# Side-chain substitutions in a minibinder against a NUDIX hydrolase

The target was a NUDIX hydrolase from Pseudomonadota: MQGVIETGQHSTAENGSPGDMDFVPGIRNTVRALIIKGDHVLLLEKSGAGDSLRYALPGGGQDLGETLEQALQRECLEEIGASVRLCELLHVADFFRVKEIEPPLKRHLVEFVFLCQLPDDYSPQNGHHPDKSQIRVVWMPLDKLGNLTFTPHYLPACITRFTNRVHQNHYLGEFNDDPSS

The starting design was a 72-residue minibinder: SRSAFERFAEAYTAANGDASPEEVVRAYFDRKGLDQAEALLRNGMTIERLLEIFFDDDDDDSEAILEYFRRR

Predicted structure:
């Protein structure tokens, strides 16, 4: 049973550092839509801890048998109530998210971000099957991205570099969960 | 709204009318590409522990799967 439970029989007082954690079994692909209209980006607004808000791009996990495009279309219909047109792949990253359970585990995500367009007549709305934390779909000013609690936390900087035409490799490298930000 | 699992279970049972709750949940794990979760369930890990490991807290699938699996 590899990577489900802490593998060490070595019962020392560990720091609980992410580098020492076991993994949730399996690598999960996620796919996200970057949708820009003027100086605004389309985001999901979600409830966080307490009264806090958190934000994410539309999208989610790829199911078995789906292409990345099919997964993104399904997630967008569920979350924002519209199909999107995929324009280009912007980024791929390895993201290691901490699950705060006992013992803690890392979830390994491979994250794909596509530049997408909405139908011309779209107005922000929840789709028919948002997850339970989703409050609404919003156009967010790009200059506010750095002030948001964003999931994953690394995306605002990547989006800002893209919108400022700063060169980025398609593969962004490794990112880890930042619970303090 | 209905979770992704609830929609799956409805479609699956319409196509597979005599499927047990365990069969439906295992089929859903397979659809999600969670082969390790399916194997762990078959080998005796509790459904509660599996949902804790493989699903996020804000995912309404966890509650729906748990309720469905507990049916007798």
């Amino acid at each position: 049973m590899q990577g489900v439970i802490e593998t060490g029989q070595h019962s020392t007082a560990e720091n609980g550092s992410p580098g020492d954690m076991d993994f949730v079994p399996g690598i999960r692909n996620t796919v996200r839509a970057l949708i820009i209209k003027g100086d605004h980006v389309l985001l999901l607004e979600k409830s966080g801890a307490g009264d806090s808000l958190r934000y994410a791009l539309p999208g989610g996990g790829q199911d078995l048998g789906e292409t990345l495009e099919q997964a993104l279309q399904r997630e967008c219909l569920e979350e924002i109530g519209a199909s999107v047109r995929l324009c280009e792949l912007l980024h791929v990253a390895d993201f290691f998210r901490v699950k705060e359970i006992e013992p803690p585990l890392k979830r390994h995500l491979v994250e794909f971000v596509f530049l997408c367009q909405l139908p011309d007549d779209y107005s922000p709305q929840n789709g028919h099957h948002p997850d339970k934390s989703q409050i609404r779909v919003v156009w967010m000013p790009l200059d506010k991205l750095g002030n948001l609690t964003f999931t994953p936390h690394y995306l605002p900087a990547c989006i800002t570099r893209f919108t400022n035409r700063v060169h980025q490799n398609h593969y962004l490298g490794e990112f880890n969960d930042d619970p303090s930000s | 709204s209905r979770s992704a699992f609830e929609r799956f279970a409805e479609a699956y049972t319409a196509a597979n009318g005599d499927a047990s709750p365990e069969e439906v949940v295992r089929a859903y794990f397979d659809r999600k590409g969670l082969d390790q979760a399916e194997a762990l369930l078959r080998n005796g890990m509790t459904i509660e522990r599996l949902l804790e490991i493989f699903f996020d807290d804000d995912d309404d699938d966890s509650e729906a799967i748990l309720e469905y699996f507990r049916r007798r």

The binder's fourth helix lay against a largely nonpolar target patch of Val24, Pro25, Ile101 and Leu105. The aspartate-rich loop that followed faced the target's basic Arg54, Arg97, Lys99 and Lys132, while the second helix met the target's Asp63. All structures and binding outcomes here were computed, and none was measured experimentally. Each round modified the working design, the best found up to that point, and was compared with it.

## The acidic loop and its neighbors

Round 1 changed the binder's aspartate 60 to proline. Asp60, at the start of the fifth helix, had rested against the target's Lys132. Predicted affinity was essentially unchanged, and the substitution was not kept. The proline lay against the target's His129 instead, apparently trading one contact for another of similar value.

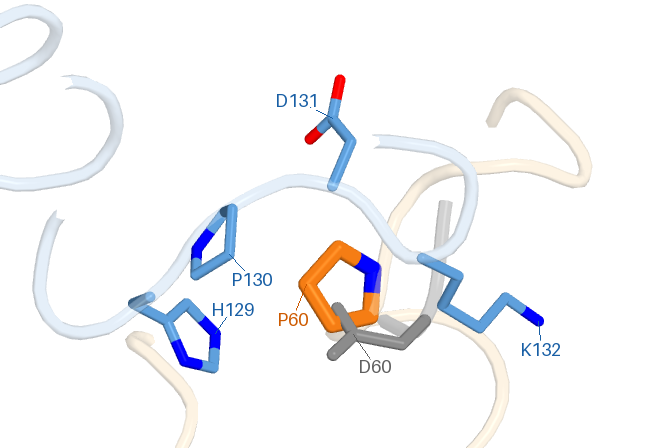
Aspartate 60 to proline near the target's His129 and Lys132, with the old side chain in gray, the new one in orange and target residues in blue. The close-ups each come from a single predicted structure, whose polar contacts are dashed; some don't hold up in repeat predictions, and the text doesn't count them.

Round 2 changed phenylalanine 55 to aspartate, at a loop position whose backbone hydrogen-bonded to the target's Lys99. The variant ranked lower. Asp55 kept that bond and added a backbone bond to the target's Arg107, but its neighbors shifted: Asp56 lost its salt bridge to the target's Arg97, and Asp58 gained one to Lys46 while letting go of Ser133. The aromatic ring may have helped to position the loop.

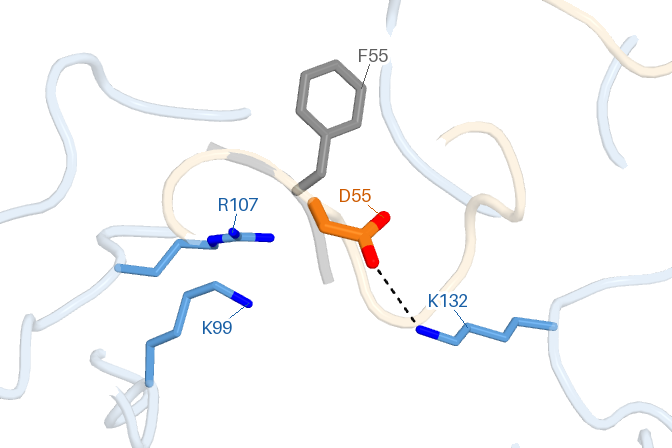
Phenylalanine 55 to aspartate, with the target's Lys99, Arg107 and Lys132.

In round 3, glutamine 36 to phenylalanine was combined with aspartate 56 to tyrosine. Gln36 had touched the target's Pro25, and Asp56 had formed salt bridges with Arg97 and Lys99. The pair was disfavored by the calculation. The binder could no longer be placed reliably, so no new contacts could be read. Removing a carboxylate from between basic groups was a plausible cause, although either substitution could have been responsible.

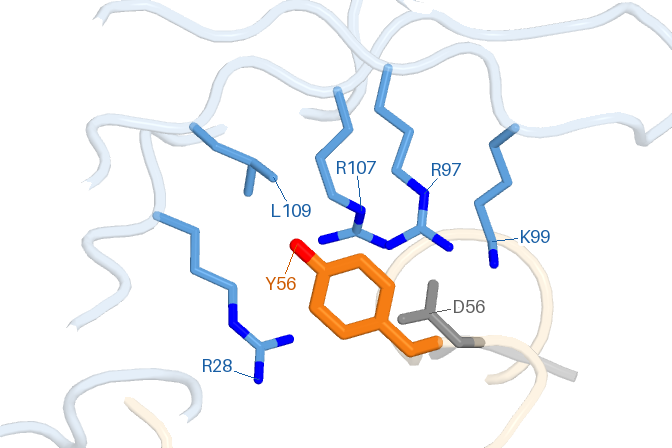
Aspartate 56 to tyrosine, with the target's Arg97, Lys99 and Arg107.

## The helices at the edge of the site

Round 4 changed arginine 49 to valine in the fourth helix, where the arginine had hydrogen-bonded to the backbone of the target's Glu102. This was predicted to diminish binding. Valine made no persistent contact with the target, probably because it is short and has no side-chain hydrogen-bond donor.

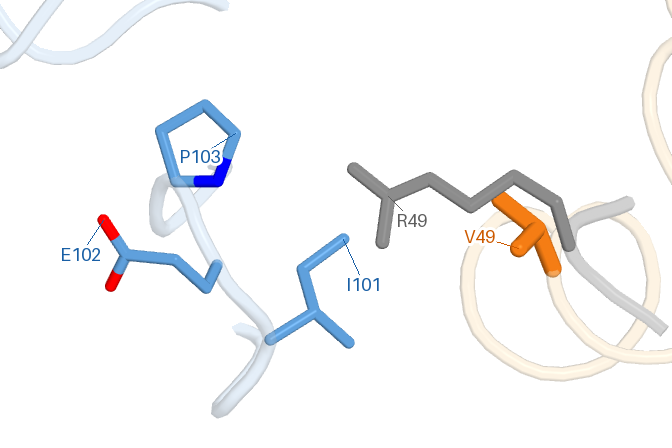
Arginine 49 to valine beside the target's Ile101, Glu102 and Pro103.

Round 5 introduced arginine 7 to aspartate in the first helix and glutamate 63 to aspartate in the fifth. Arg7 had only grazed the target's Glu78, and Glu63 had no lasting partner. Together they were expected to enhance affinity, and this became the working design. Asp7 hydrogen-bonded to the target's His129, and the binder's Asp63 formed a salt bridge with Lys132. The binder's Asp58 also gained hydrogen bonds to the backbone of Lys132 and Ser133, although its Lys32 came near the like-charged target Arg74. A closer hold on this target loop probably explained the gain, which could not be assigned to either substitution alone.

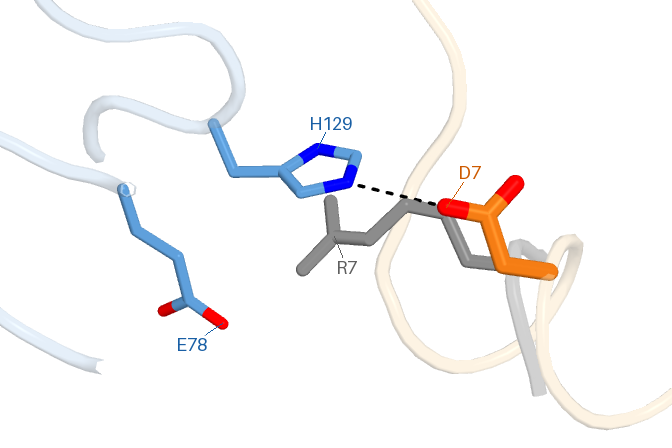
Arginine 7 to aspartate, with the target's Glu78 and His129.

Round 6 paired aspartate 7 to arginine with glutamate 52 to aspartate. Asp7 had bonded to the target's His129, and Glu52, in the fourth helix, had lain against Ile101. The result was a predicted loss. Arg7 again merely brushed Glu78, while Asp52 left Ile101 and made a backbone hydrogen bond to Lys99. The binder's Ser1 and Asp60 picked up bonds to His129, but its Arg31 and Leu34 lost contact with the target's Leu64 and Arg28, respectively. The new bonds apparently did not repay these losses.

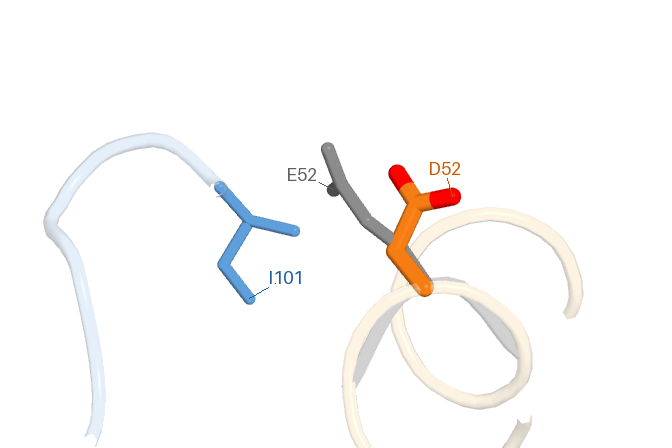
Glutamate 52 to aspartate beside the target's Ile101.

## The fourth helix and the loop beyond it

Round 7 changed aspartate 57 to glutamate, at a loop residue whose backbone hydrogen-bonded to the target's Lys132. The variant ranked about level and was set aside. The bond survived, as might be expected of a main-chain interaction, although neighboring Asp58 no longer packed against the target's Ser133.

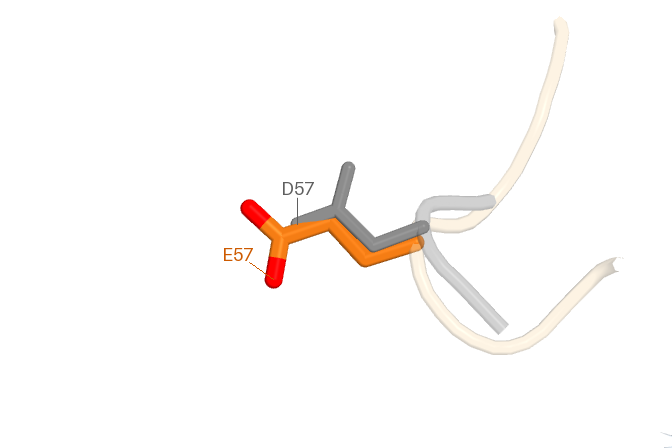
Aspartate 57 to glutamate, with no target residue near enough to be drawn.

Round 8 combined glutamate 52 to methionine with aspartate 58 to histidine. Glu52 had rested on the target's Ile101. Asp58 had formed a salt bridge with Arg54 and hydrogen bonds with Lys132 and Ser133, despite lying near the acidic Asp131. The combination was expected to reduce affinity. Met52 only skimmed Lys99 and Ile101, His58 scarcely reached Lys132, and the binder's Leu34 and Ile53 came away from Arg28 and Val24. Loss of the network around Asp58 was a likely contributor, but the methionine may have shared responsibility.

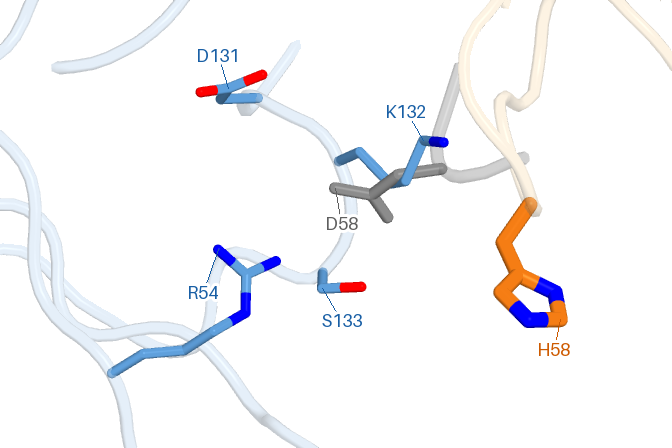
Aspartate 58 to histidine, with the target's Arg54, Asp131, Lys132 and Ser133.

## The second helix and the nonpolar contacts

Round 9 changed arginine 31 to leucine and isoleucine 53 to leucine. The backbone of Arg31 had bonded to that of the target's Leu64, and Ile53 had nestled against Val24 and Leu105. This design ranked lower. Leu31 preserved the backbone bond, but Leu53 lost the nonpolar packing and showed only a backbone bond to the target's Arg107. The binder's Asp56 also lost its bridge to Lys99, and Asp58 a bond to Lys132. Leucine branches farther from the backbone than isoleucine and may have fitted the patch less well, though its effect was not tested alone.

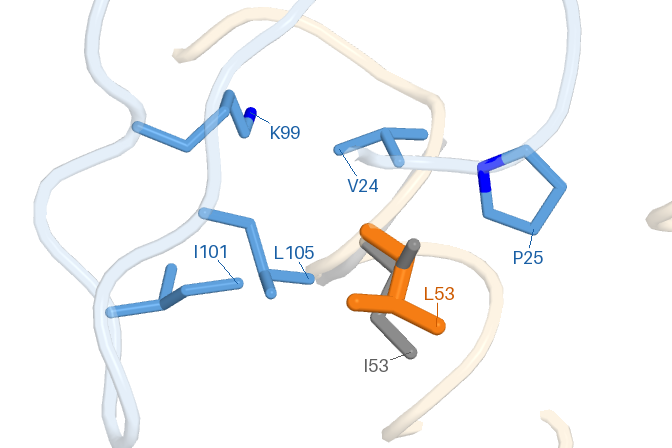
Isoleucine 53 to leucine, with the target's Val24, Pro25, Ile101 and Leu105.

Round 10 made the substitutions arginine 31 to lysine and leucine 34 to phenylalanine. Arg31 had its backbone bond to the target's Leu64, and Leu34, in the loop after the second helix, had leaned on Arg28. The pair was favored by the calculation and carried forward. Lys31 kept the backbone bond and formed a salt bridge with the target's Asp63, while Phe34 stayed against Arg28, a residue whose flat, charged group can suit an aromatic ring. Either feature might have outweighed the proximity of Lys31 to the target's Arg74 and some loosening of Asp58 from Lys132 and Ser133.

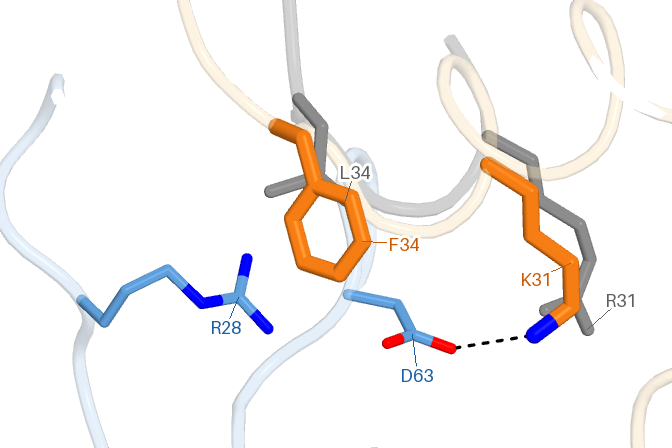
Arginine 31 to lysine and leucine 34 to phenylalanine, with the target's Arg28 and Asp63.

## Around the target's His129 loop

Round 11 tested aspartate 60 to proline in this altered background, where Asp60 still touched the target's Lys132. The substitution was predicted to boost binding and entered the working design. This time the proline stayed on Lys132, and the binder's Asp58 recovered its bond to the Lys132 backbone and its packing against Ser133. Meanwhile, Asp56 lost a salt bridge to the target's Arg107, and Asp59 approached the like-charged Asp131. Proline restricts the backbone and may have steadied the adjoining loop, but its neutral result in round 1 suggested that any benefit depended on the surrounding sequence.

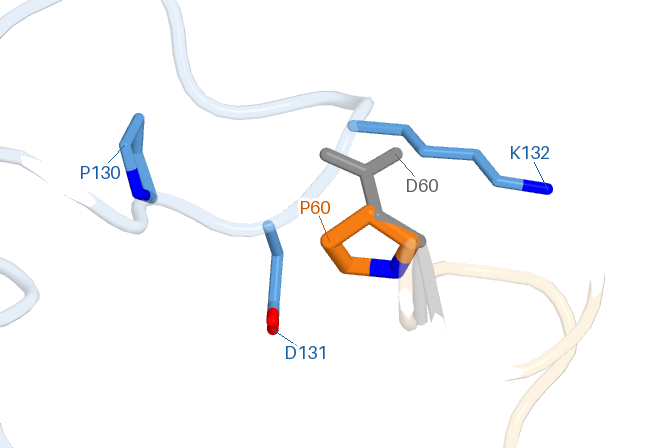
Aspartate 60 to proline, with the target's Pro130, Asp131 and Lys132.

Round 12 changed serine 3 to threonine near the binder's amino terminus, where the serine had made glancing contact with the target's His129. The ranking hardly moved, and serine was retained. Threonine touched His129 just as lightly, so its extra methyl group seemed to add little.

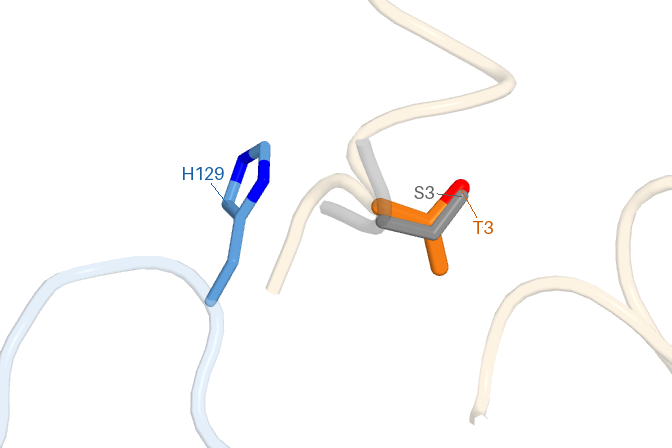
Serine 3 to threonine beside the target's His129.

## The periphery and the acidic loop

Round 13 combined leucine 40 to aspartate, in the third helix, with alanine 64 to serine, in the fifth. Neither original residue had consistently touched the target. The calculation showed no clear preference, and the pair was not adopted. The new residues also stayed clear of the target, and the binder's Asp35 slipped off Pro25 and Gly26 at no apparent cost.

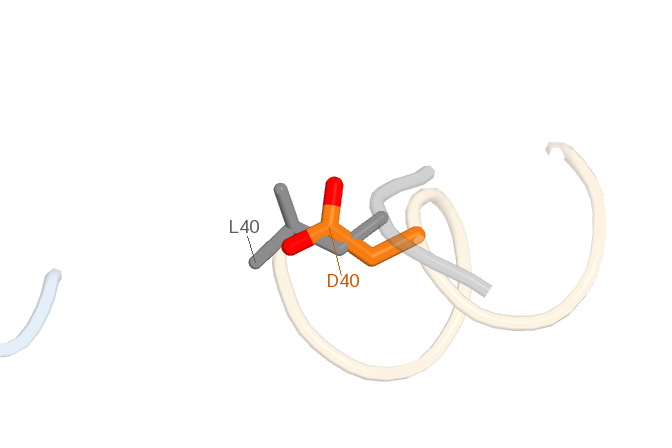
Leucine 40 to aspartate, with no target residue close enough to show.

Round 14 changed threonine 46 to serine, at a loop position with no stable target contact. Predicted binding stayed much the same, as did the working design. Serine likewise found no partner, which probably explained the indifference. Elsewhere, the binder's Glu52 gained a backbone bond to the target's Lys99, and Asp35 left Gly26.

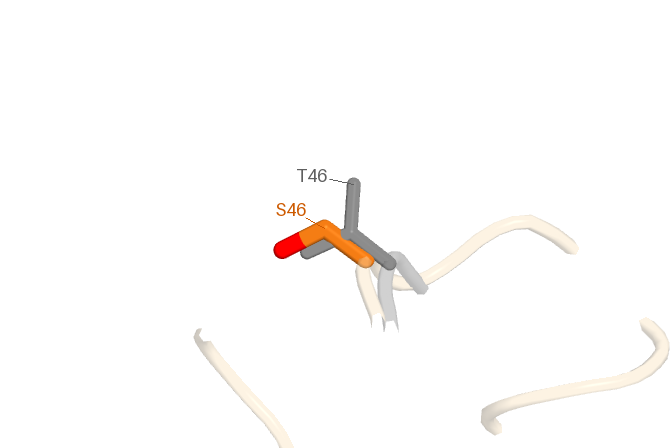
Threonine 46 to serine, with no target residue within drawing range.

Round 15 changed aspartate 56 to serine and aspartate 58 to arginine. Asp56 had bridged the target's Arg97 and Lys99, while Asp58 had paired with Lys46 and Arg54 and bonded to Lys132 and Ser133. A loss of affinity was predicted. Ser56 scarcely met Lys99. Arg58 retained some contact with Lys132 and Ser133 and bonded to the backbone of the target's Ser47, but it placed positive charge beside Arg54. The binder's Asp57 and Pro60 also released Lys132. Together the substitutions probably spoiled the charge match with this basic surface.

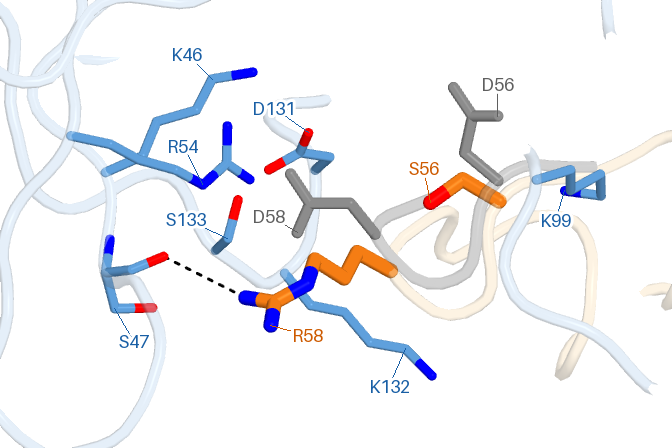
Aspartate 56 to serine and aspartate 58 to arginine, with the target's Lys46, Arg54, Lys99 and Lys132.

Round 16 examined leucine 40 to aspartate alone, again replacing a residue with no regular target partner. It ranked alongside the working design and was not kept. Asp40 made no lasting contact, and Asp35 again left the target's Pro25 and Gly26, suggesting that this packing contributed little.

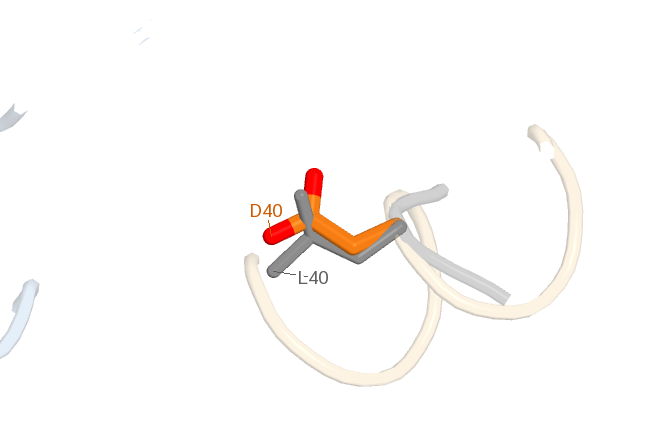
Leucine 40 to aspartate alone, with no target residue near enough to appear.

Round 17 changed aspartate 57 to proline, where the backbone had bonded to the target's Lys132. Expected affinity was about the same, and aspartate stayed. The backbone bond persisted, although Asp56 lost its bridge to the target's Lys99 and Asp58 its bridge to Lys46. As with glutamate, the position appeared to act mainly through its main chain.

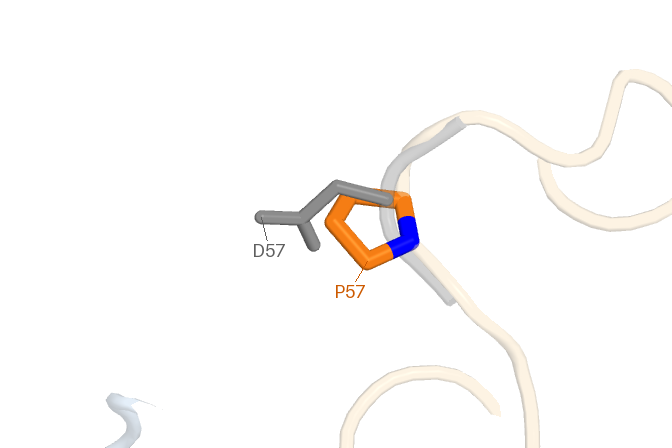
Aspartate 57 to proline, with no target residue close enough to be included.

## The complete interface

The best design came from round 11 and differed from the start by Asp7, Lys31, Phe34, Pro60 and Asp63. It ranked far higher than the starting design, and its interface was predicted with confidence.

Its sequence was: SRSAFEDFAEAYTAANGDASPEEVVRAYFDKKGFDQAEALLRNGMTIERLLEIFFDDDDPDSDAILEYFRRR

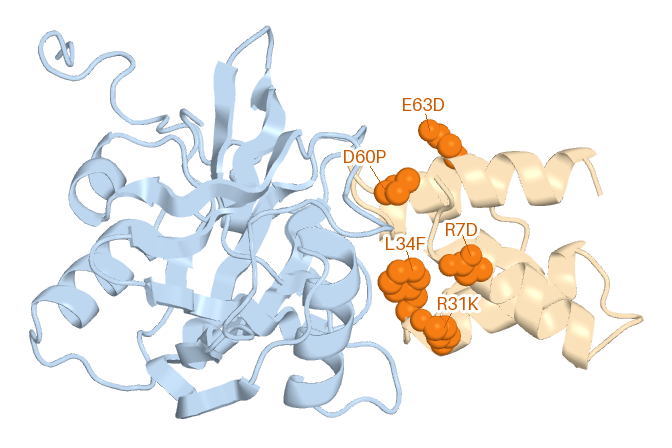
The final complex, with the target in pale blue, the binder in pale orange and the side chains that differ from the start as orange spheres.

The predictions favored a binder that met the target's basic surface with carboxylates: Asp56 toward Arg97 and Lys99, and Asp58 toward Lys46, Arg54 and the Lys132–Ser133 backbone. They also favored Ile53 and Phe54 on the nonpolar patch around the target's Val24, Glu52 along Ile101, and a long hydrogen-bond donor at position 49 to reach the Glu102 backbone.

At the margins, the calculation preferred two pairs of substitutions whose members were never separated. The binder's Asp7 and Asp63 engaged the target's His129 and Lys132, while its Lys31 and Phe34 engaged the target's Asp63 and Arg28. Proline at position 60 was favored once those pairs were present. Binder positions 3, 40, 46, 57 and 64 tolerated the replacements tried.

The changes to avoid, on these predictions, were shortening Arg49 to valine and exchanging Phe55 for aspartate, even beside a basic surface. Designs that removed the charge at 56 or 58, or replaced Glu52 or Ile53 with even a similar residue, were also disfavored, though each carried a second substitution.